Minibinder design against a Marimonas DUF4166 domain-containing protein

The binder covers a largely hydrophobic surface of a DUF4166 domain-containing protein from Marimonas, formed by a short helix and the strands and loops beside it. The starting design has 63 residues in three helices. All structures here are computed, as is every verdict on whether a replacement helps, harms or leaves binding alone; nothing is measured.

Target sequence: MSALNVFRDLLGPRYDDLPGAVQRFHEPAHDHYRGTAFSGGSDHALARLIRRVFGFPETGAELDVEIWLSQENGRDRWCRRFAARRFSSSFSAAPDGVLDERFPPFRFGFHLQAEGGRMHWVFRRWSLGPVPLPRFLGPRIETWETEAVDGGFEFYSHADFPLIGRLIHYHGVVHPVPPAEVRN

Starting binder: PSYKLRIAVVLLLAAYLKNPGEAGELASELLKFLDDNDYDDDDDNDEIIEQFIEKISRILRKR

Folding the sequences together gives this model.
């Protein structure tokens, strides 16, 4: 049902231009993915503290990654695990057609673009709860999704903040975990 | 991660804009505390987190 896919709703017909792995990741057919990722980031003390408290991964060349997808209270929810770190966010469509990501206490807004075989998340705005924050204090973000050579879901993200540097930087590939498999 | 710790980090971000040196030192101190104690949100550690929040608040109150 397309009503359960925020990303299809926001992209409209352009959703069908996305690689198959990207379309499948955002459809409700699978709720559990596993794979590996590179992770990096600044050694700045504040960046390390933020990652520690909010559950973001530290530097690693080949981290074990799991993603659980669910829907709760009308929002899509992603729970991500990179090695021992775990973080969750939820998504919905804002009235102005922007993807609204909630990662308490912060909210982030993205314009989605299907271009060049990728879905790009173009940063538009951020806030502390309902209070808008100035963009010049916010992250410089590059985030995209595509299909890897092996047919898996490939994802990339980095977020750089003024003064503390690169808070998040990861690049990986995940594949669906079949429902009939015993959990490992 | 605890609600109180997330709030402490938000306050520390604000303090960093005002005094990067002092806020940076507090960030290192808090990170070390969390790592050394394998911190969770038990009541027996709340006093120490409250002390960090007070130190952060003092930075925010400086002129």

Each variant is made from the running best and compared with it. Replacements are always in the binder.

Variant 1. With I7T, D35E, N45D and F52Y together, predicted binding is about the same. Only binder position 35, on helix 2, makes steady contact: aspartate forms a salt bridge with target R52, whereas the longer glutamate pairs with target R48. The starting design stays.

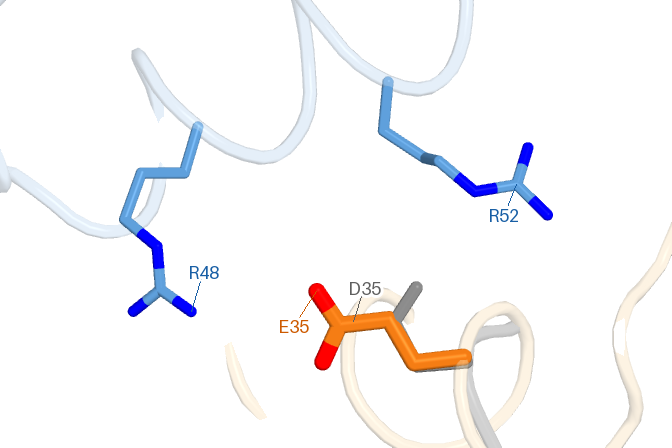
D35E with target R48 and R52; in close-ups the old side chain is gray, the new one orange and the target's residues blue. In every panel, a dashed line is a polar contact in that particular model; the discussion ignores those that don't recur across predictions.

Variant 2. L12A is predicted to bind more weakly. The leucine on helix 1 rests against target L46, which alanine hardly reaches. The lost hydrophobic cover probably outweighs a new contact between binder L13 and target I50, and L12 is retained.

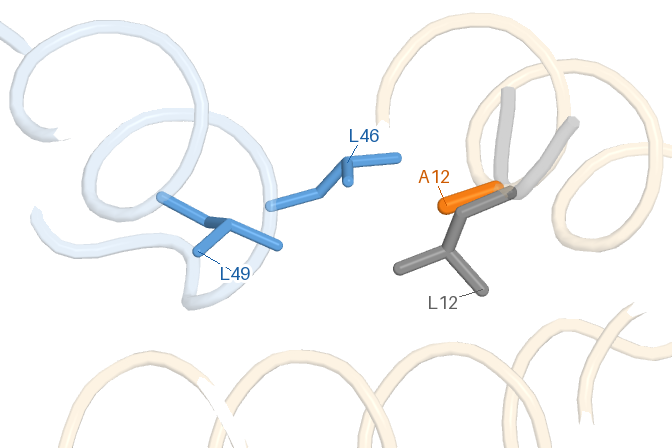
L12A with target L46 and L49.

Variant 3. P1M is expected to enhance affinity. Both residues lie against target V53 from the binder's N-terminal loop, while binder V10 loses contact with target P105. Flexible methionine may fit better, but the contacts do not explain the gain. This becomes the running best.

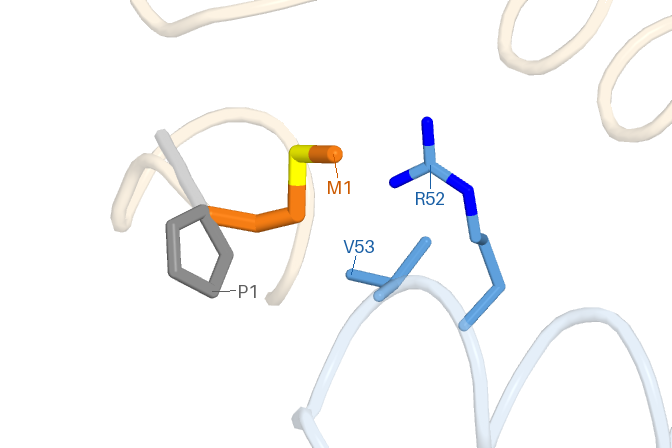
P1M with target R52 and V53.

Variant 4. Y16V leaves predicted binding essentially unchanged. The helix 1 tyrosine hydrogen-bonds to target H44 and packs against H44, L46 and L163. Valine keeps only the two leucines, suggesting that the histidine interaction is dispensable. Y16 stays in the running best.

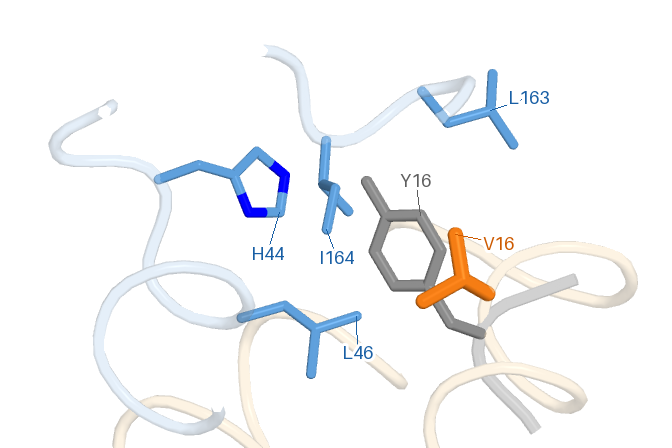
Y16V with target H44, L46, L163 and I164.

Variant 5. M1Q, L5A, L13D and Y16F are predicted to destabilize the complex greatly. The binder shifts: positions 1 and 13 lose target V53 and L46 respectively, A5 meets target P105, and F16 moves to target L137. Binder R6 also loses its hold on target F54 and P104. A charge at position 13, facing a hydrophobic surface, is a plausible cause, though it is not tested alone. The set is dropped.

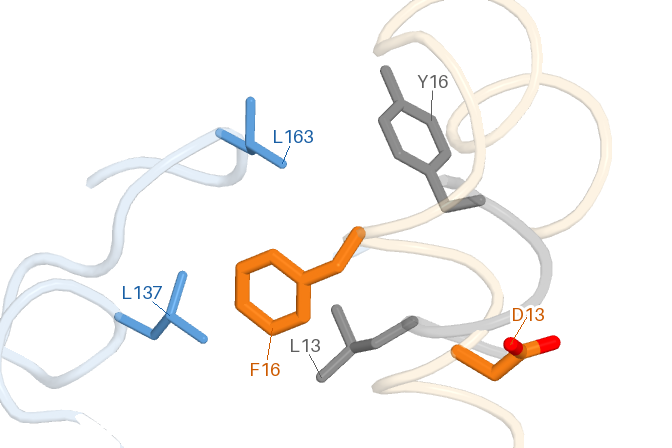
Y16F and L13D with target L137 and L163, the old binder laid onto the new pose.

Variant 6. I48T makes no appreciable difference to predicted affinity. This helix 3 position has no steady target contact with either side chain, which probably explains the tolerance. The running best is unchanged.

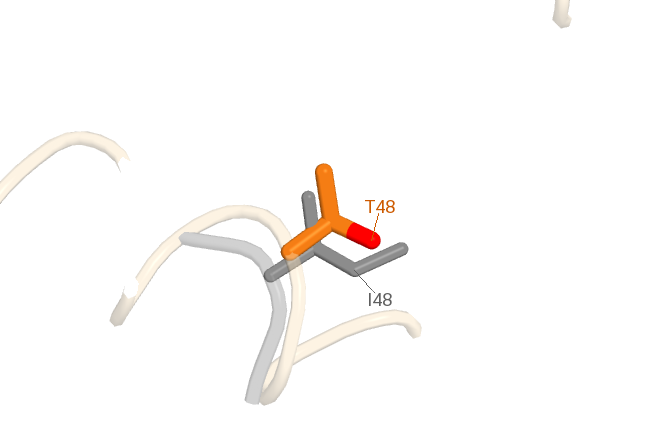
I48T, with no target residue close enough to draw.

Variant 7. For V10K, S28T, L34S and D35L, predicted binding is far weaker. Binder V10 sits against target F106 and L128, but lysine only grazes F54. Serine gives up the packing and backbone hydrogen bond that L34 makes with target R52, and L35 cannot form the salt bridge. Position 28 stays marginal, while binder R6 moves from target F54 and P104 to V53. The blame cannot be divided, and none is kept.

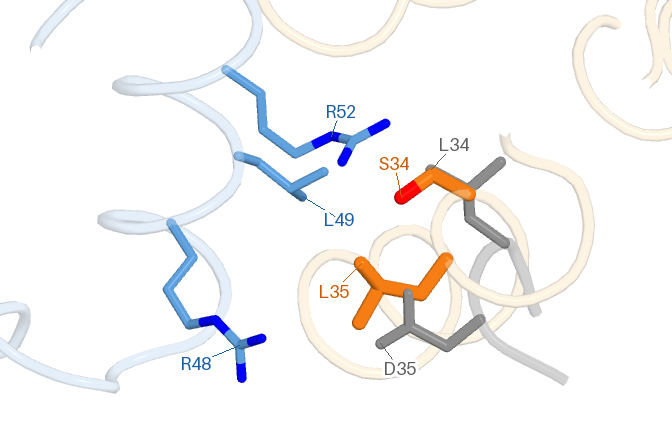
L34S and D35L with target R48, L49 and R52, the old binder laid onto the new pose.

Variant 8. D36S is predicted to bind about as well as the running best, and is not adopted. Neither side chain at this helix 2 position steadily touches the target, so the charge seems unimportant.

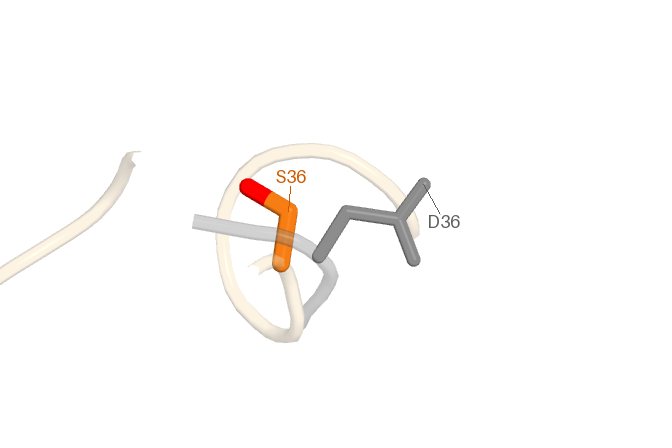
D36S, with no target residue near enough to show.

Variant 9. Combining M1R, I7T, Y16F and E50A has little effect on predicted binding. R1 and T7 let go of target V53 and P105 respectively, and binder position 50 remains out of contact. F16 lacks the hydroxyl that bonds to target H44 but still packs against H44, L46 and L163, and adds I164. Losses and gains may be small or may cancel; the running best stands.

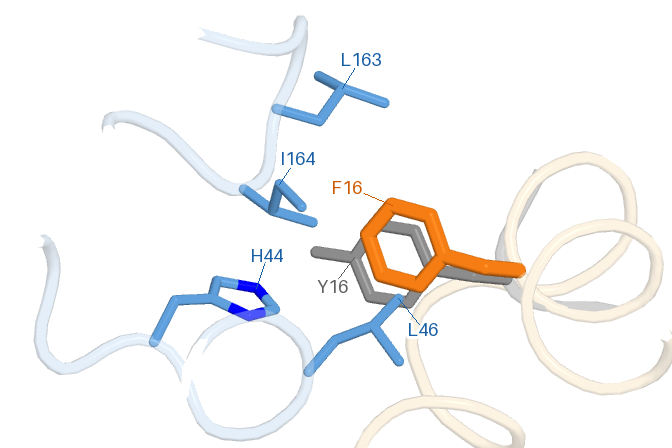
Y16F with target H44, L46, L163 and I164.

Variant 10. I7E is expected to reduce affinity and is discarded. The helix 1 isoleucine touches target P105; glutamate does not, and binder Y3 and R6 lose that proline too. Since variants carrying uncharged T7 hold level, the negative charge may matter more than the missing contact.

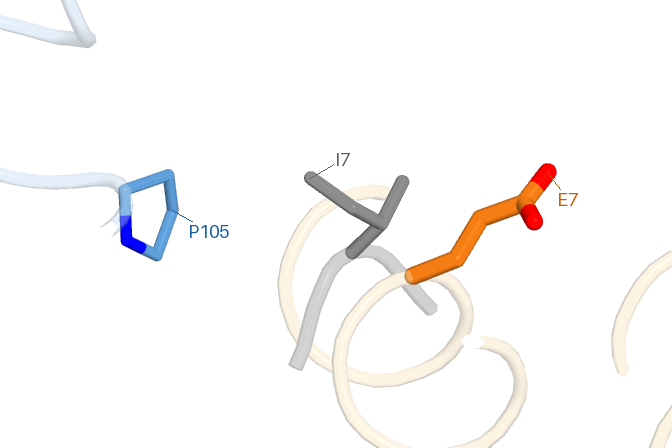
I7E with target P105.

Variant 11. R6M is predicted to bind much more weakly. From helix 1, the arginine lies against target F54 and P105 and hydrogen-bonds to the backbone of P104. Methionine keeps only P105, and binder V9 loses target L49. Arginine probably anchors the helix by combining a long nonpolar stem with a hydrogen-bonding tip, and it stays.

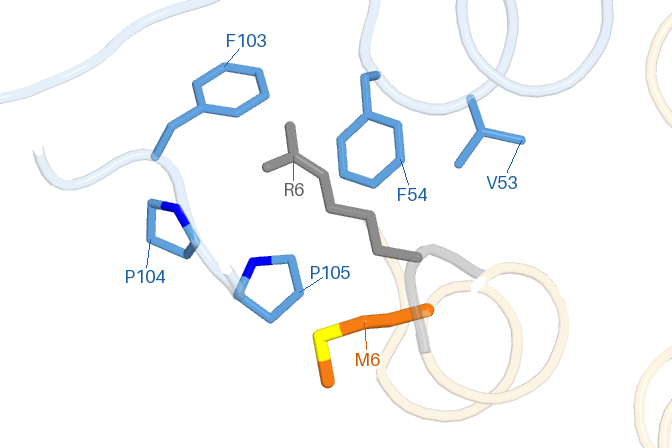
R6M with target V53, F54, F103, P104 and P105.

Variant 12. With L17V, predicted affinity holds roughly steady. The shorter side chain on helix 1 no longer reaches target L137, while binder L13 gains target I50. The L137 contact appears minor or easily compensated. L17 remains.

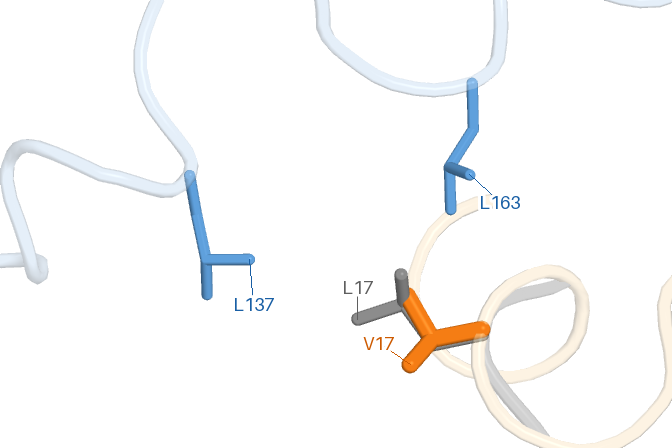
L17V with target L137 and L163.

Variant 13. A27E is predicted to destabilize the complex severely. The helix 2 alanine sits against target L46; glutamate adds contact with A45 and a hydrogen bond to the L46 backbone. Meanwhile, binder V10 loses target L128 and Y16 loses target H44. A larger, charged group seems to disturb the fit despite its extra contacts, so alanine is kept.

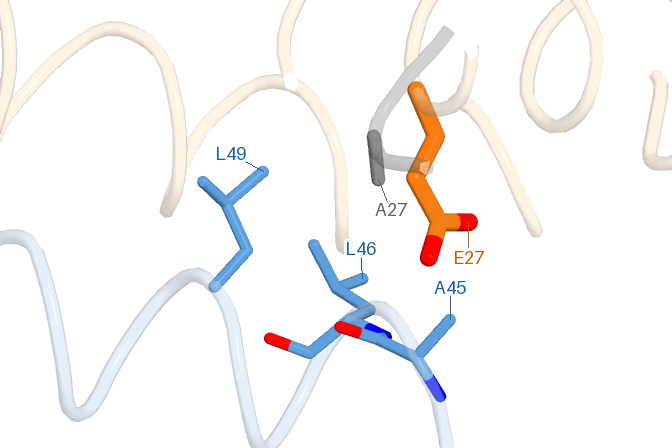
A27E with target A45, L46 and L49.

Variant 14. M1R alone gives much the same predicted binding. Arginine loses target V53, and binder Y3 loses target P105. Methionine's contact thus looks dispensable, leaving its advantage over proline unexplained. M1 is retained.

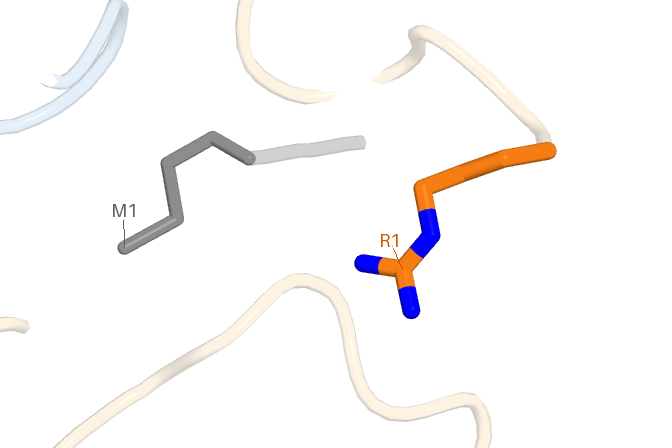
M1R, the old binder laid onto the new pose, with no target residue close enough to draw.

Variant 15. L5G, S28L, L31F and D35P make predicted binding far weaker. No reliable placement emerges, so new contacts are unknown. Beforehand, binder L31 lies against target R48, L49 and R52, D35 pairs with R52, and L5 and S28 only brush the surface. Glycine and proline may weaken the helices and phenylalanine may crowd the interface, but these effects cannot be separated. The set is rejected.

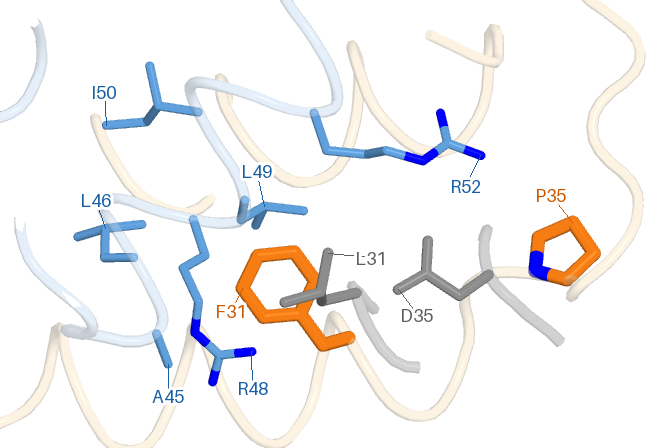
L31F and D35P with target A45, L46, R48, L49, I50 and R52, the variant laid onto the earlier design's pose.

Variant 16. A27L is expected to reduce affinity. Leucine reaches target A45 and L49 as well as L46, but binder L12 loses target L46 and Y16 loses target H44. Together with A27E, this suggests that bulk here pushes helix 1 out of place, even without a charge. A27 stays.

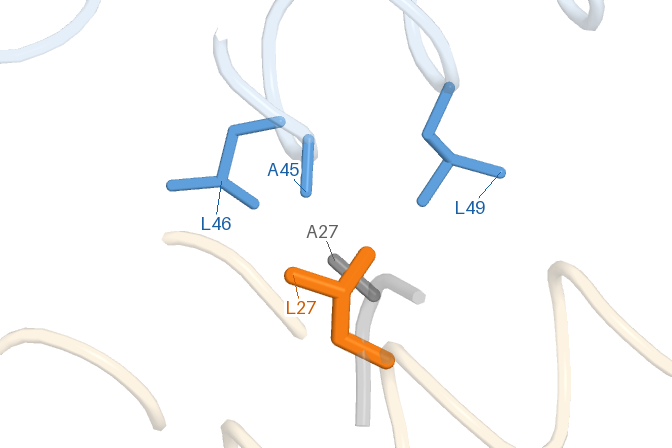
A27L with target A45, L46 and L49.

Variant 17. With Y16V, L26I, S28A and D35E, the design is predicted to bind more tightly. V16 keeps only target L46, E35 makes no steady salt bridge, position 26 stays out of contact, and position 28 still just brushes target A45. Binder V9 gains target I50, L13 trades target L46 for I50, A27 gains target A45, and I7 loses target P105. Repacking against the target helix may be responsible, but no single replacement can be credited, and Y16V alone is neutral. All four enter the running best.

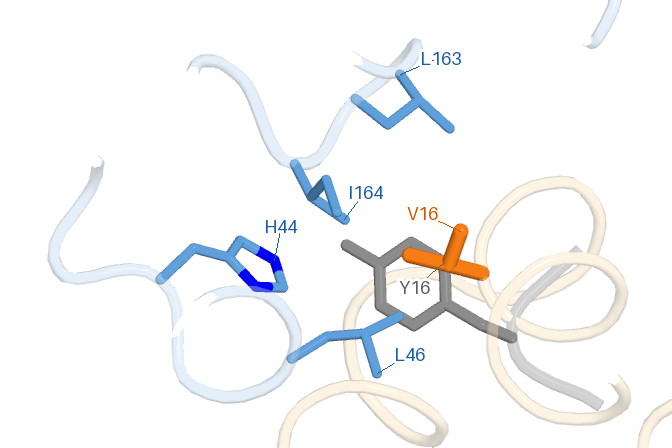
Y16V with target H44, L46, L163 and I164.

Variant 18. R6M, V9L, L30S and L34G are expected to reduce affinity sharply, and the binder cannot be placed with confidence. Besides R6, the replacements remove V9, which contacts target L49, I50, V53 and F54, and the helix 2 leucines that cover target L49 and R52. R6M is already very costly alone in variant 11, so the others' share is unknown. None is carried forward.

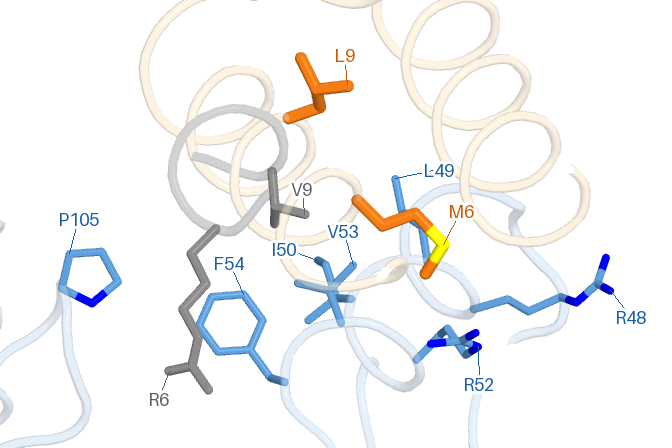
V9L and R6M with target R48, L49, I50, R52, V53, F54 and P105, the variant laid onto the earlier design's pose.

The overall best is variant 17, carrying P1M, Y16V, L26I, S28A and D35E. Its interface is modelled with confidence, and it is predicted to bind more tightly than the starting design.

Final binder: MSYKLRIAVVLLLAAVLKNPGEAGEIAAELLKFLEDNDYDDDDDNDEIIEQFIEKISRILRKR

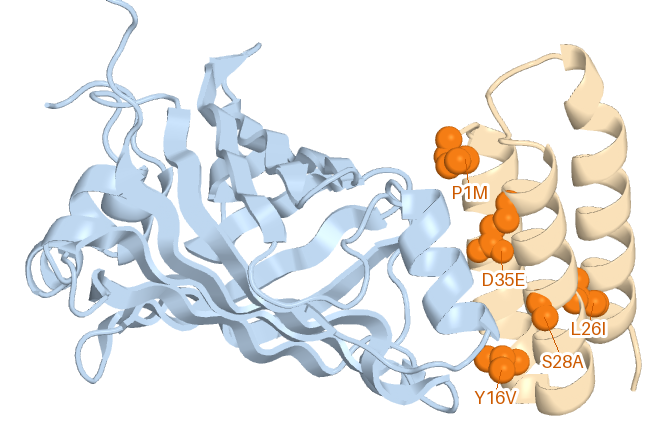
The final complex, with the target pale blue, the binder pale orange and side chains that differ from the start as orange spheres.

The predictions favor a binder whose first two helices wrap the target helix from A45 to F54 in nonpolar side chains. Single replacements give the clearest preferences: arginine at binder position 6 for target F54 and the P104 backbone, leucine at 12 for target L46, and a small alanine at 27 against target A45 and L46. Methionine is preferred to proline at position 1.

Binder V9, L13, L30, L31 and L34 cover the rest of that helix, and V10 reaches target F106 and L128. The predictions favor keeping these hydrophobic, although they are changed only in groups. Binder positions 16, 17, 36 and 48 tolerate smaller residues, and neither the hydrogen bond to target H44 nor the salt bridge to target R52 appears essential. They disfavor bulk at binder position 27 and glutamate at 7 and, less certainly, charges at 10 or 13 and glycine or proline in the contacting helices.